Designing a minibinder against ATP synthase subunit delta

The binder covered a mostly helical surface of ATP synthase subunit delta from Actinomycetota, where aliphatic and aromatic side chains lay among charged and polar ones. It was a 63-residue minibinder that met this surface with two helices. All structures were computer models, and the effects on binding were predicted from them rather than measured.

Target sequence: MSDRPLNDRVDGYAAALVEVARAEGSLPQVENELFSVARTFESNDELREALTDQSLPAERRQAIVENLLGAKASPITVNLVSFVVGAGRARDLPAIIDRVVERAAAERKHVVAEVRSAVSLDAKRQQKLAKALSQNLGLDVEVKVIVDPSVIGGAAVRVGDTVIDGTVRHRLDQLREGL

Starting binder: MSEENKELLKELYEALRNFKKYIQRKLDKAIDEGDEESIKKYARLMRIYIRAYMAVKEFEESQ

A model of the two together, with the target as the first chain:
């Protein structure tokens, strides 16, 4: 029986995507565009169903990607997404992209905190949150925000595989003070 | 666009499609085996594919 971690395949695809984006000198741009693609994939049921529908030929699923993203993302990003979809891995796309973001941050010696909040956070608030998390965790933290209207009261924070509940007990100020 | 250029584009896109399928198959195998050197190799071939695809698209659009 294989003793590989649960994320080996997801990480392998993420490593490949990062290698392409890095070699093109476009890693920050590709990272940001992929993050947006993942949000669209998760929030758009029709798109998700079309891209994961194995009864469609791979070429048709790839054409959907190219037609939808071609005006919204760089050609590199469009082709990287097309590769993942063509390999039959569209269902893993959000997880693969999360790992890309983590790998890119690690090259900067940063750790990514994924923050789910009912409202958007402007750049100033994101910076304050990153500083507070950095001080509490002893790491250089980057914040990526997901606007999720279903979040009630505050924000839910995930760092790597760890979930930090900031909705009731761990509000940003209390997180800093109440370690 | 000339009929000759239409045929050339068909040939080029078919070659690109075959190259893409080759890369996808080899990359999948490398990932399944945990072969980090092969993952890097086929990622770099994926980059070559992307550049070739963009060049063919540029040619097509200039017609």
């Amino acid at each position: 029986m294989s003793d590989r971690p649960l994320n080996d395949r997801v990480d392998g695809y993420a490593a490949a995507l990062v290698e392409v984006a890095r070699a093109e000198g476009s890693l920050p741009q590709v990272e940001n565009e992929l993050f947006s693609v993942a949000r669209t994939f998760e929030s758009n049921d029709e798109l998700r169903e079309a891209l994961t529908d194995q009864s469609l030929p791979a070429e048709r699923r790839q054409a959907i990607v190219e037609n939808l993203l071609g005006a919204k993302a760089s050609p590199i990003t469009v082709n990287l997404v097309s590769f993942v979809v063509g390999a039959g891995r569209a269902r893993d796309l959000p997880a693969i992209i999360d790992r890309v973001v983590e790998r890119a941050a690690a090259e900067r010696k940063h750790v990514v905190a994924e923050v789910r909040s009912a409202v958007s956070l402007d750049a100033k608030r994101q910076q304050k949150l990153a500083k507070a998390l950095s001080q509490n965790l002893g790491l250089d933290v980057e914040v990526k925000v997901i606007v999720d209207p279903s979040v009630i009261g505050g924000a839910a924070v995930r760092v790597g595989d760890t979930v930090i509940d900031g909705t009731v007990r761990h509000r940003l100020d209390q997180l800093r003070e109440g370690l | 666009m000339s009929e000759e250029n239409k045929e050339l584009l068909k040939e080029l896109y078919e070659a690109l499609r075959n190259f893409k399928k080759y890369i996808q198959r080899k990359l999948d195998k490398a990932i399944d085996e945990g072969d980090e050197e092969s993952i890097k190799k086929y990622a770099r071939l994926m980059r070559i594919y992307i550049r070739a695809y963009m060049a063919v698209k540029e040619f097509e659009e200039s017609q």

Each variant was made from, and compared with, the best binder so far, called the parent.

1. Isoleucine 39, on the binder's second helix, rested against target Ala16 and was changed to valine. Introduced into the parent, this produced no net change in predicted binding. The shorter side chain only grazed target Gly12 and Ala16, suggesting that the original contact contributed little. The parent was kept.

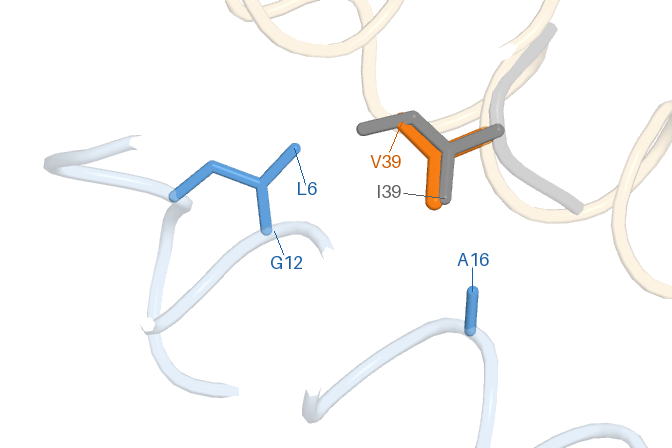
Isoleucine 39 (gray) to valine (orange), with target Leu6, Gly12 and Ala16 in blue. The close-ups each come from a single predicted structure, whose polar contacts are dashed; the discussion ignores those that don't recur across predictions.

2. Methionine 54, which lay against target Pro75, was changed to isoleucine. This was a predicted gain for binding and was carried forward. Ile54 still met Pro75, and its less flexible side chain may have been cheaper to hold against the ring. Elsewhere, binder Gln24 reached target Ala87, binder Leu27 reached target Tyr13, and binder Lys20 moved its hydrogen bond from target Ser82 to Gln62.

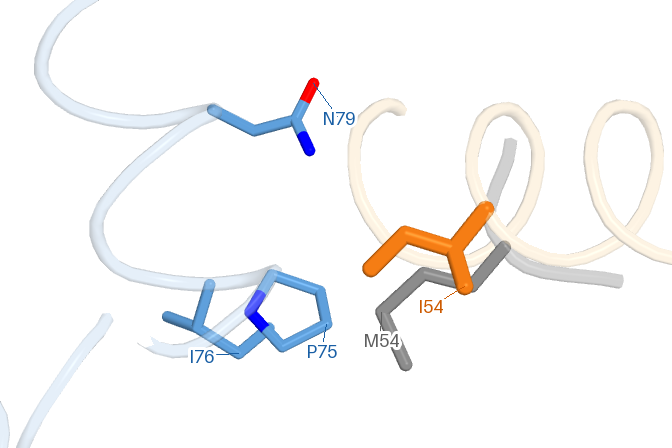
Methionine 54 to isoleucine, with target Pro75, Ile76 and Asn79.

3. Glutamine 24 to isoleucine, on the first helix, came with tyrosine 49 to leucine, on the second. The glutamine had touched target Phe83 and Ala87, while the tyrosine only brushed Phe83. Upon these changes, the complex was predicted to form more readily, and both were kept. Ile24 held the same partners, Leu49 settled against Phe83, and binder Met46 gained target Ala16. A more hydrophobic setting for the Phe83 ring probably helped, though neither change could be credited alone.

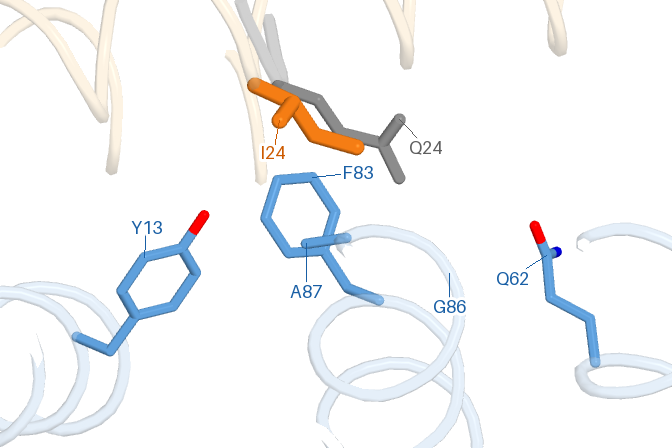
Glutamine 24 to isoleucine, with target Tyr13, Gln62, Phe83, Gly86 and Ala87.

4. Aspartate 28, salt-bridged to target Arg9 and hydrogen-bonded to target Tyr13, was changed to glutamate. In the parent, this made no net difference to modelled binding and was not kept. Glu28 preserved those bonds, leaned on Tyr13 and added a salt bridge to target Arg89. The cost of ordering a longer side chain may have offset the extra contacts.

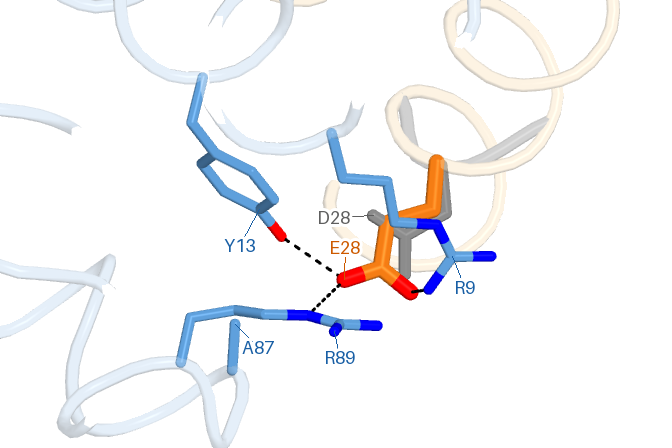
Aspartate 28 to glutamate, with target Arg9, Tyr13, Ala87 and Arg89.

5. Isoleucine 24, seated against target Phe83 and Ala87, was changed to phenylalanine. This was a large predicted loss for binding, and isoleucine stayed. The ring met target Phe83 and Gly86, while binder Lys20 and Ile23 lost Phe83 and binder Leu27 lost target Tyr13. Its bulk probably disturbed the seating of the first helix, outweighing some new contacts on the second.

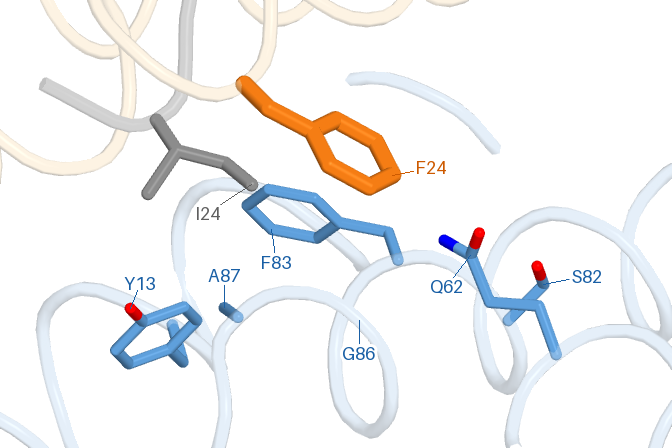
Isoleucine 24 to phenylalanine, with target Tyr13, Phe83, Gly86 and Ala87 among the residues drawn.

6. Methionine 46, which reached target Ala16, Leu17, Val20 and Phe83, was changed to leucine. The complex was predicted to form about as readily, and methionine was retained. Leu46 touched only Val20 and Phe83, and binder Leu49 lost Phe83. The remaining hydrophobic contact was apparently enough.

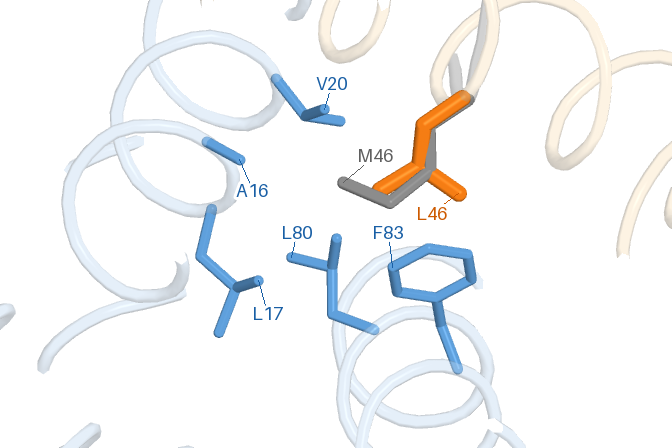
Methionine 46 to leucine, with target Ala16, Leu17, Val20, Leu80 and Phe83.

7. Isoleucine 50, lying against target Asn79 and Leu80, was changed to threonine. Introduced into the parent, this produced a large loss in predicted binding and was dropped. Thr50 touched target Ile76 and Asn79 but no longer Leu80. Threonine is branched like isoleucine, but smaller and polar, so it probably covered this hydrophobic spot poorly.

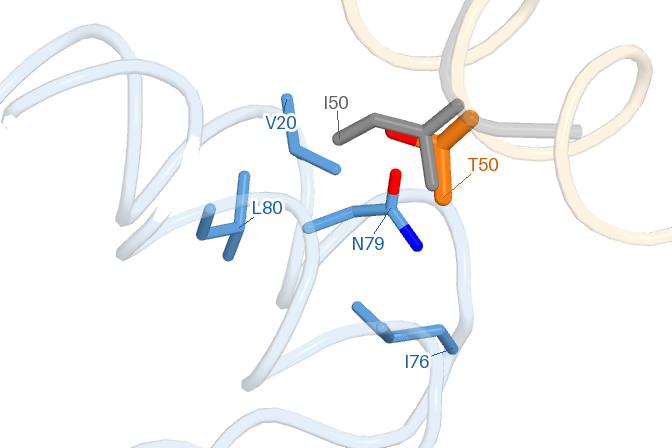
Isoleucine 50 to threonine, with target Val20, Ile76, Asn79 and Leu80.

8. Lysine 40, in glancing contact with target Glu19, was changed to asparagine. The change was binding-neutral in the model and was not adopted. Asn40 also only skimmed Glu19, so removing the positive charge seemingly broke nothing important.

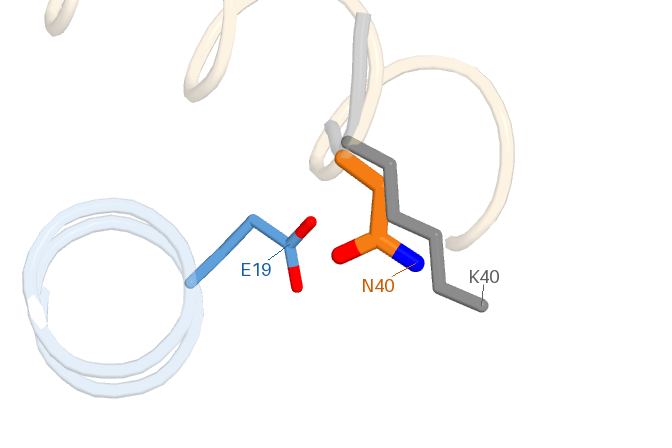
Lysine 40 to asparagine, with target Glu19.

9. Arginine 51, salt-bridged to target Glu24, was changed to lysine. Upon this change, the complex was expected to form about as readily, and arginine stayed. Lys51 made the same bridge, suggesting that either positive group could serve.

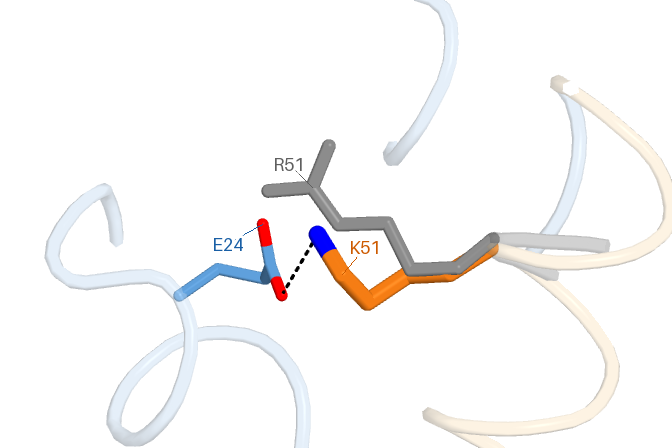
Arginine 51 to lysine, with target Glu24.

10. Arginine 44, salt-bridged to target Glu19, was changed to asparagine. This produced no net change in computed binding, and the parent stood. Asn44 had no lasting contact with the target. The bridge was apparently worth little, as is common where water competes for both charges.

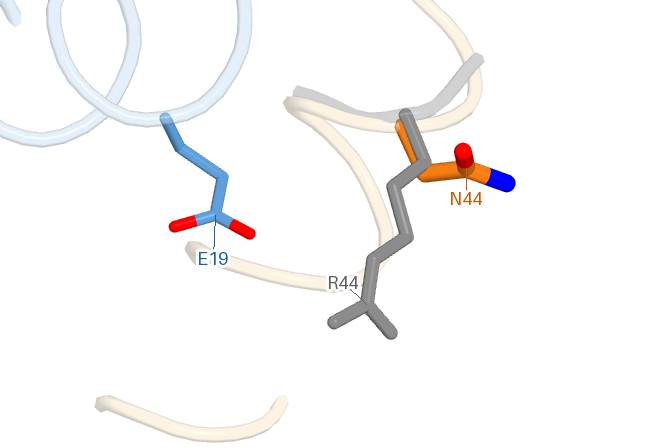
Arginine 44 to asparagine, with target Glu19.

11. Leucine 27 to phenylalanine was combined with arginine 51 to glutamate. The leucine had rested on target Tyr13 and Ala16, and the arginine had paired with target Glu24. Together the changes were a large predicted loss, and neither was kept. Phe27 added target Phe83, but binder Lys20 lost that ring and binder Asp28 lost target Arg9, although new polar contacts appeared elsewhere. Glu51 placed a negative charge beside Glu24. Crowding and repulsion could both have contributed.

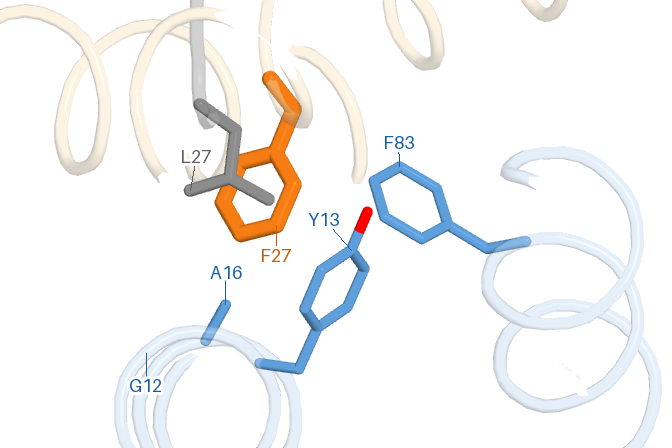
Leucine 27 to phenylalanine, with target Gly12, Tyr13, Ala16 and Phe83.

12. Arginine 17 to glutamine was combined with leucine 27 to phenylalanine. The arginine had formed a salt bridge with target Glu59, and the leucine had touched target Tyr13 and Ala16. Upon these changes, the complex was predicted to form less readily, and both were dropped. Gln17 still touched Glu59 and hydrogen-bonded to target Gln62, while binder Lys21 took over the bridge. Phe27 added target Gly12, and binder Asp28 again lost its bridge to target Arg9. That repetition cast suspicion on the phenylalanine, but it was never tested alone.

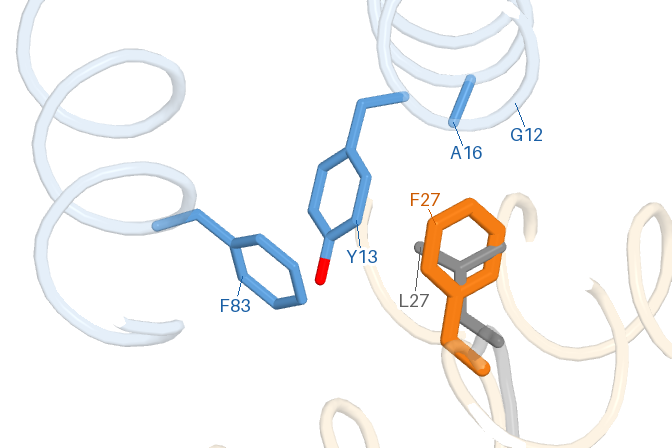
Leucine 27 to phenylalanine in this variant, with target Gly12, Tyr13, Ala16 and Phe83.

13. Lysine 40, which scarcely reached target Glu19, was changed to histidine. Placed in the parent, this left predicted binding about the same and was not kept. His40 lay against Glu19 and hydrogen-bonded to it, but binder Leu27 lost target Ala16, perhaps cancelling any benefit.

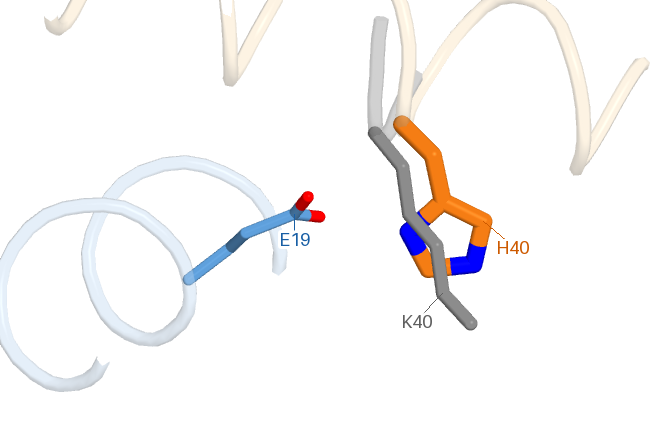
Lysine 40 to histidine, with target Glu19.

14. Lysine 20, which hydrogen-bonded to target Gln62 and lay along target Phe83, was changed to glutamate. This charge reversal was a predicted gain for binding and entered the parent. Glu20 kept both contacts, and binder Asp28 gained a salt bridge to target Arg89. The contacts at position 20 itself did not explain the gain.

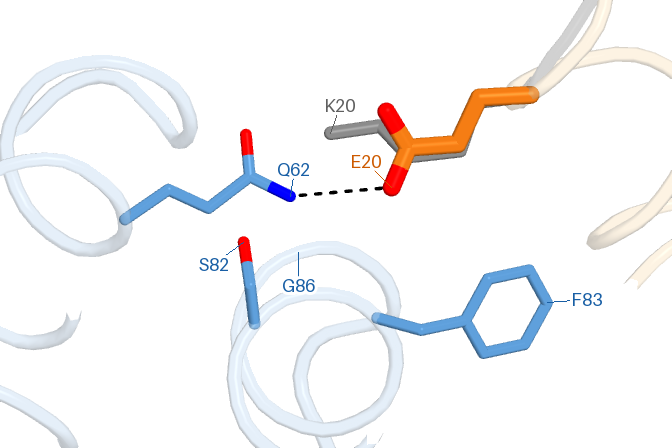
Lysine 20 to glutamate, with target Gln62, Ser82, Phe83 and Gly86.

15. Glutamate 20, in contact with target Gln62 and Phe83, was then changed to isoleucine. The complex was predicted to form much less readily, so glutamate stayed. Ile20 hardly reached either partner, while binder Met46 lost target Leu17 and binder Leu49 lost Phe83. The site probably suited a flexible stem with a hydrogen-bonding tip, which lysine and glutamate both supplied.

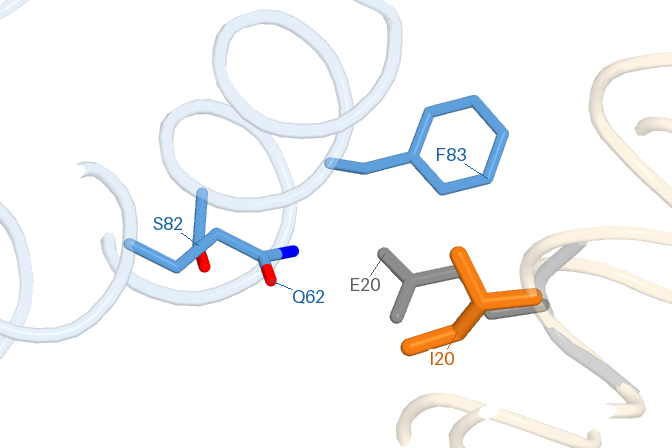
Glutamate 20 to isoleucine, with target Gln62, Ser82 and Phe83.

16. Glutamate 36, which had no persistent contact with the target, was changed to leucine. This was computed to be binding-neutral and was not adopted. Leu36 found no stable partner either, so its hydrophobic surface presumably went unused.

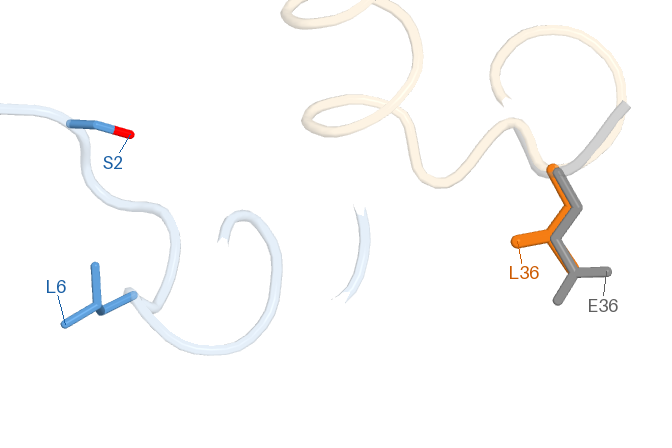
Glutamate 36 to leucine, with target Ser2 and Leu6.

17. Aspartate 32, salt-bridged to target Arg9, was changed to glutamate. Upon this change, the complex was predicted to form about as readily, and aspartate remained. Glu32 left Arg9, hydrogen-bonded to target Ser2, and lay against target Arg4 with a backbone hydrogen bond. The exchange appeared roughly even.

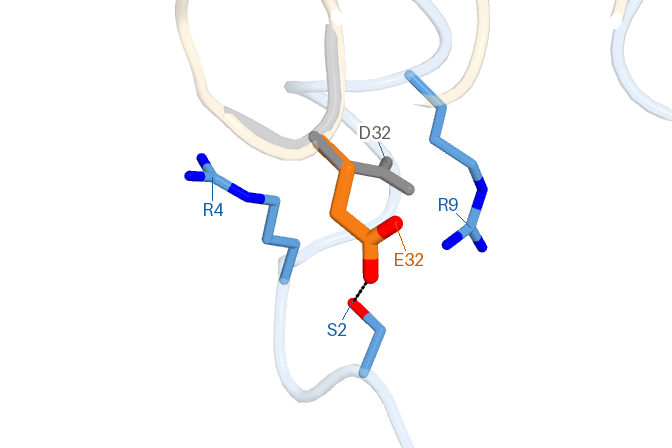
Aspartate 32 to glutamate, with target Ser2, Arg4 and Arg9.

The best design carried lysine 20 to glutamate, glutamine 24 to isoleucine, tyrosine 49 to leucine and methionine 54 to isoleucine. Its predicted binding was far better than that of the starting binder, and its interface was modelled with confidence.

Final binder: MSEENKELLKELYEALRNFEKYIIRKLDKAIDEGDEESIKKYARLMRILIRAYIAVKEFEESQ

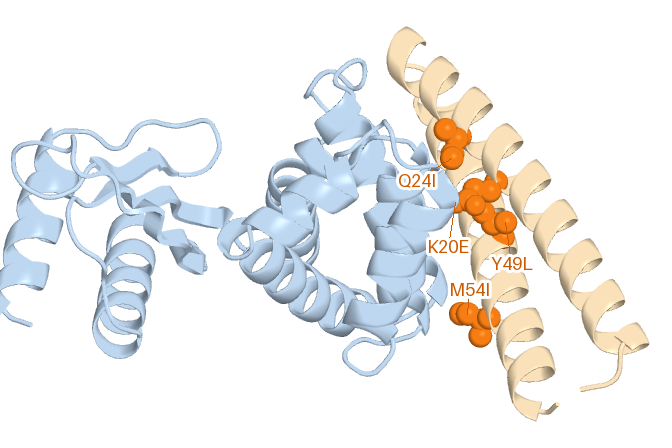
The final complex, with the target pale blue, the binder pale orange and side chains that differ from the start as orange spheres.

The predictions favored an aliphatic center. Binder Ile23, Ile24, Leu27, Met46 and Leu49 gathered around target Phe83, with leucine also tolerated at 46, and binder Ile31 covered target Gly12 and Tyr13. Isoleucine was preferred to threonine at binder position 50, against target Leu80, and to methionine at 54, against target Pro75. Position 20 favored a flexible polar side chain that reached both Gln62 and Phe83 on the target, glutamate being the best tried.

Around this center, binder Asp28 and Asp32 faced target arginines, and binder Arg17, Arg44, Arg47 and Arg51 faced target glutamates. Changes that kept the charge at 28, 32 or 51 made little predicted difference, as did those tried at 36, 39, 40 and 44. The predictions argued against phenylalanine at 24, a small polar residue at 50 and isoleucine at 20. Less certainly, since they appeared only in double changes, phenylalanine at 27 and a negative charge at 51 were also disfavored.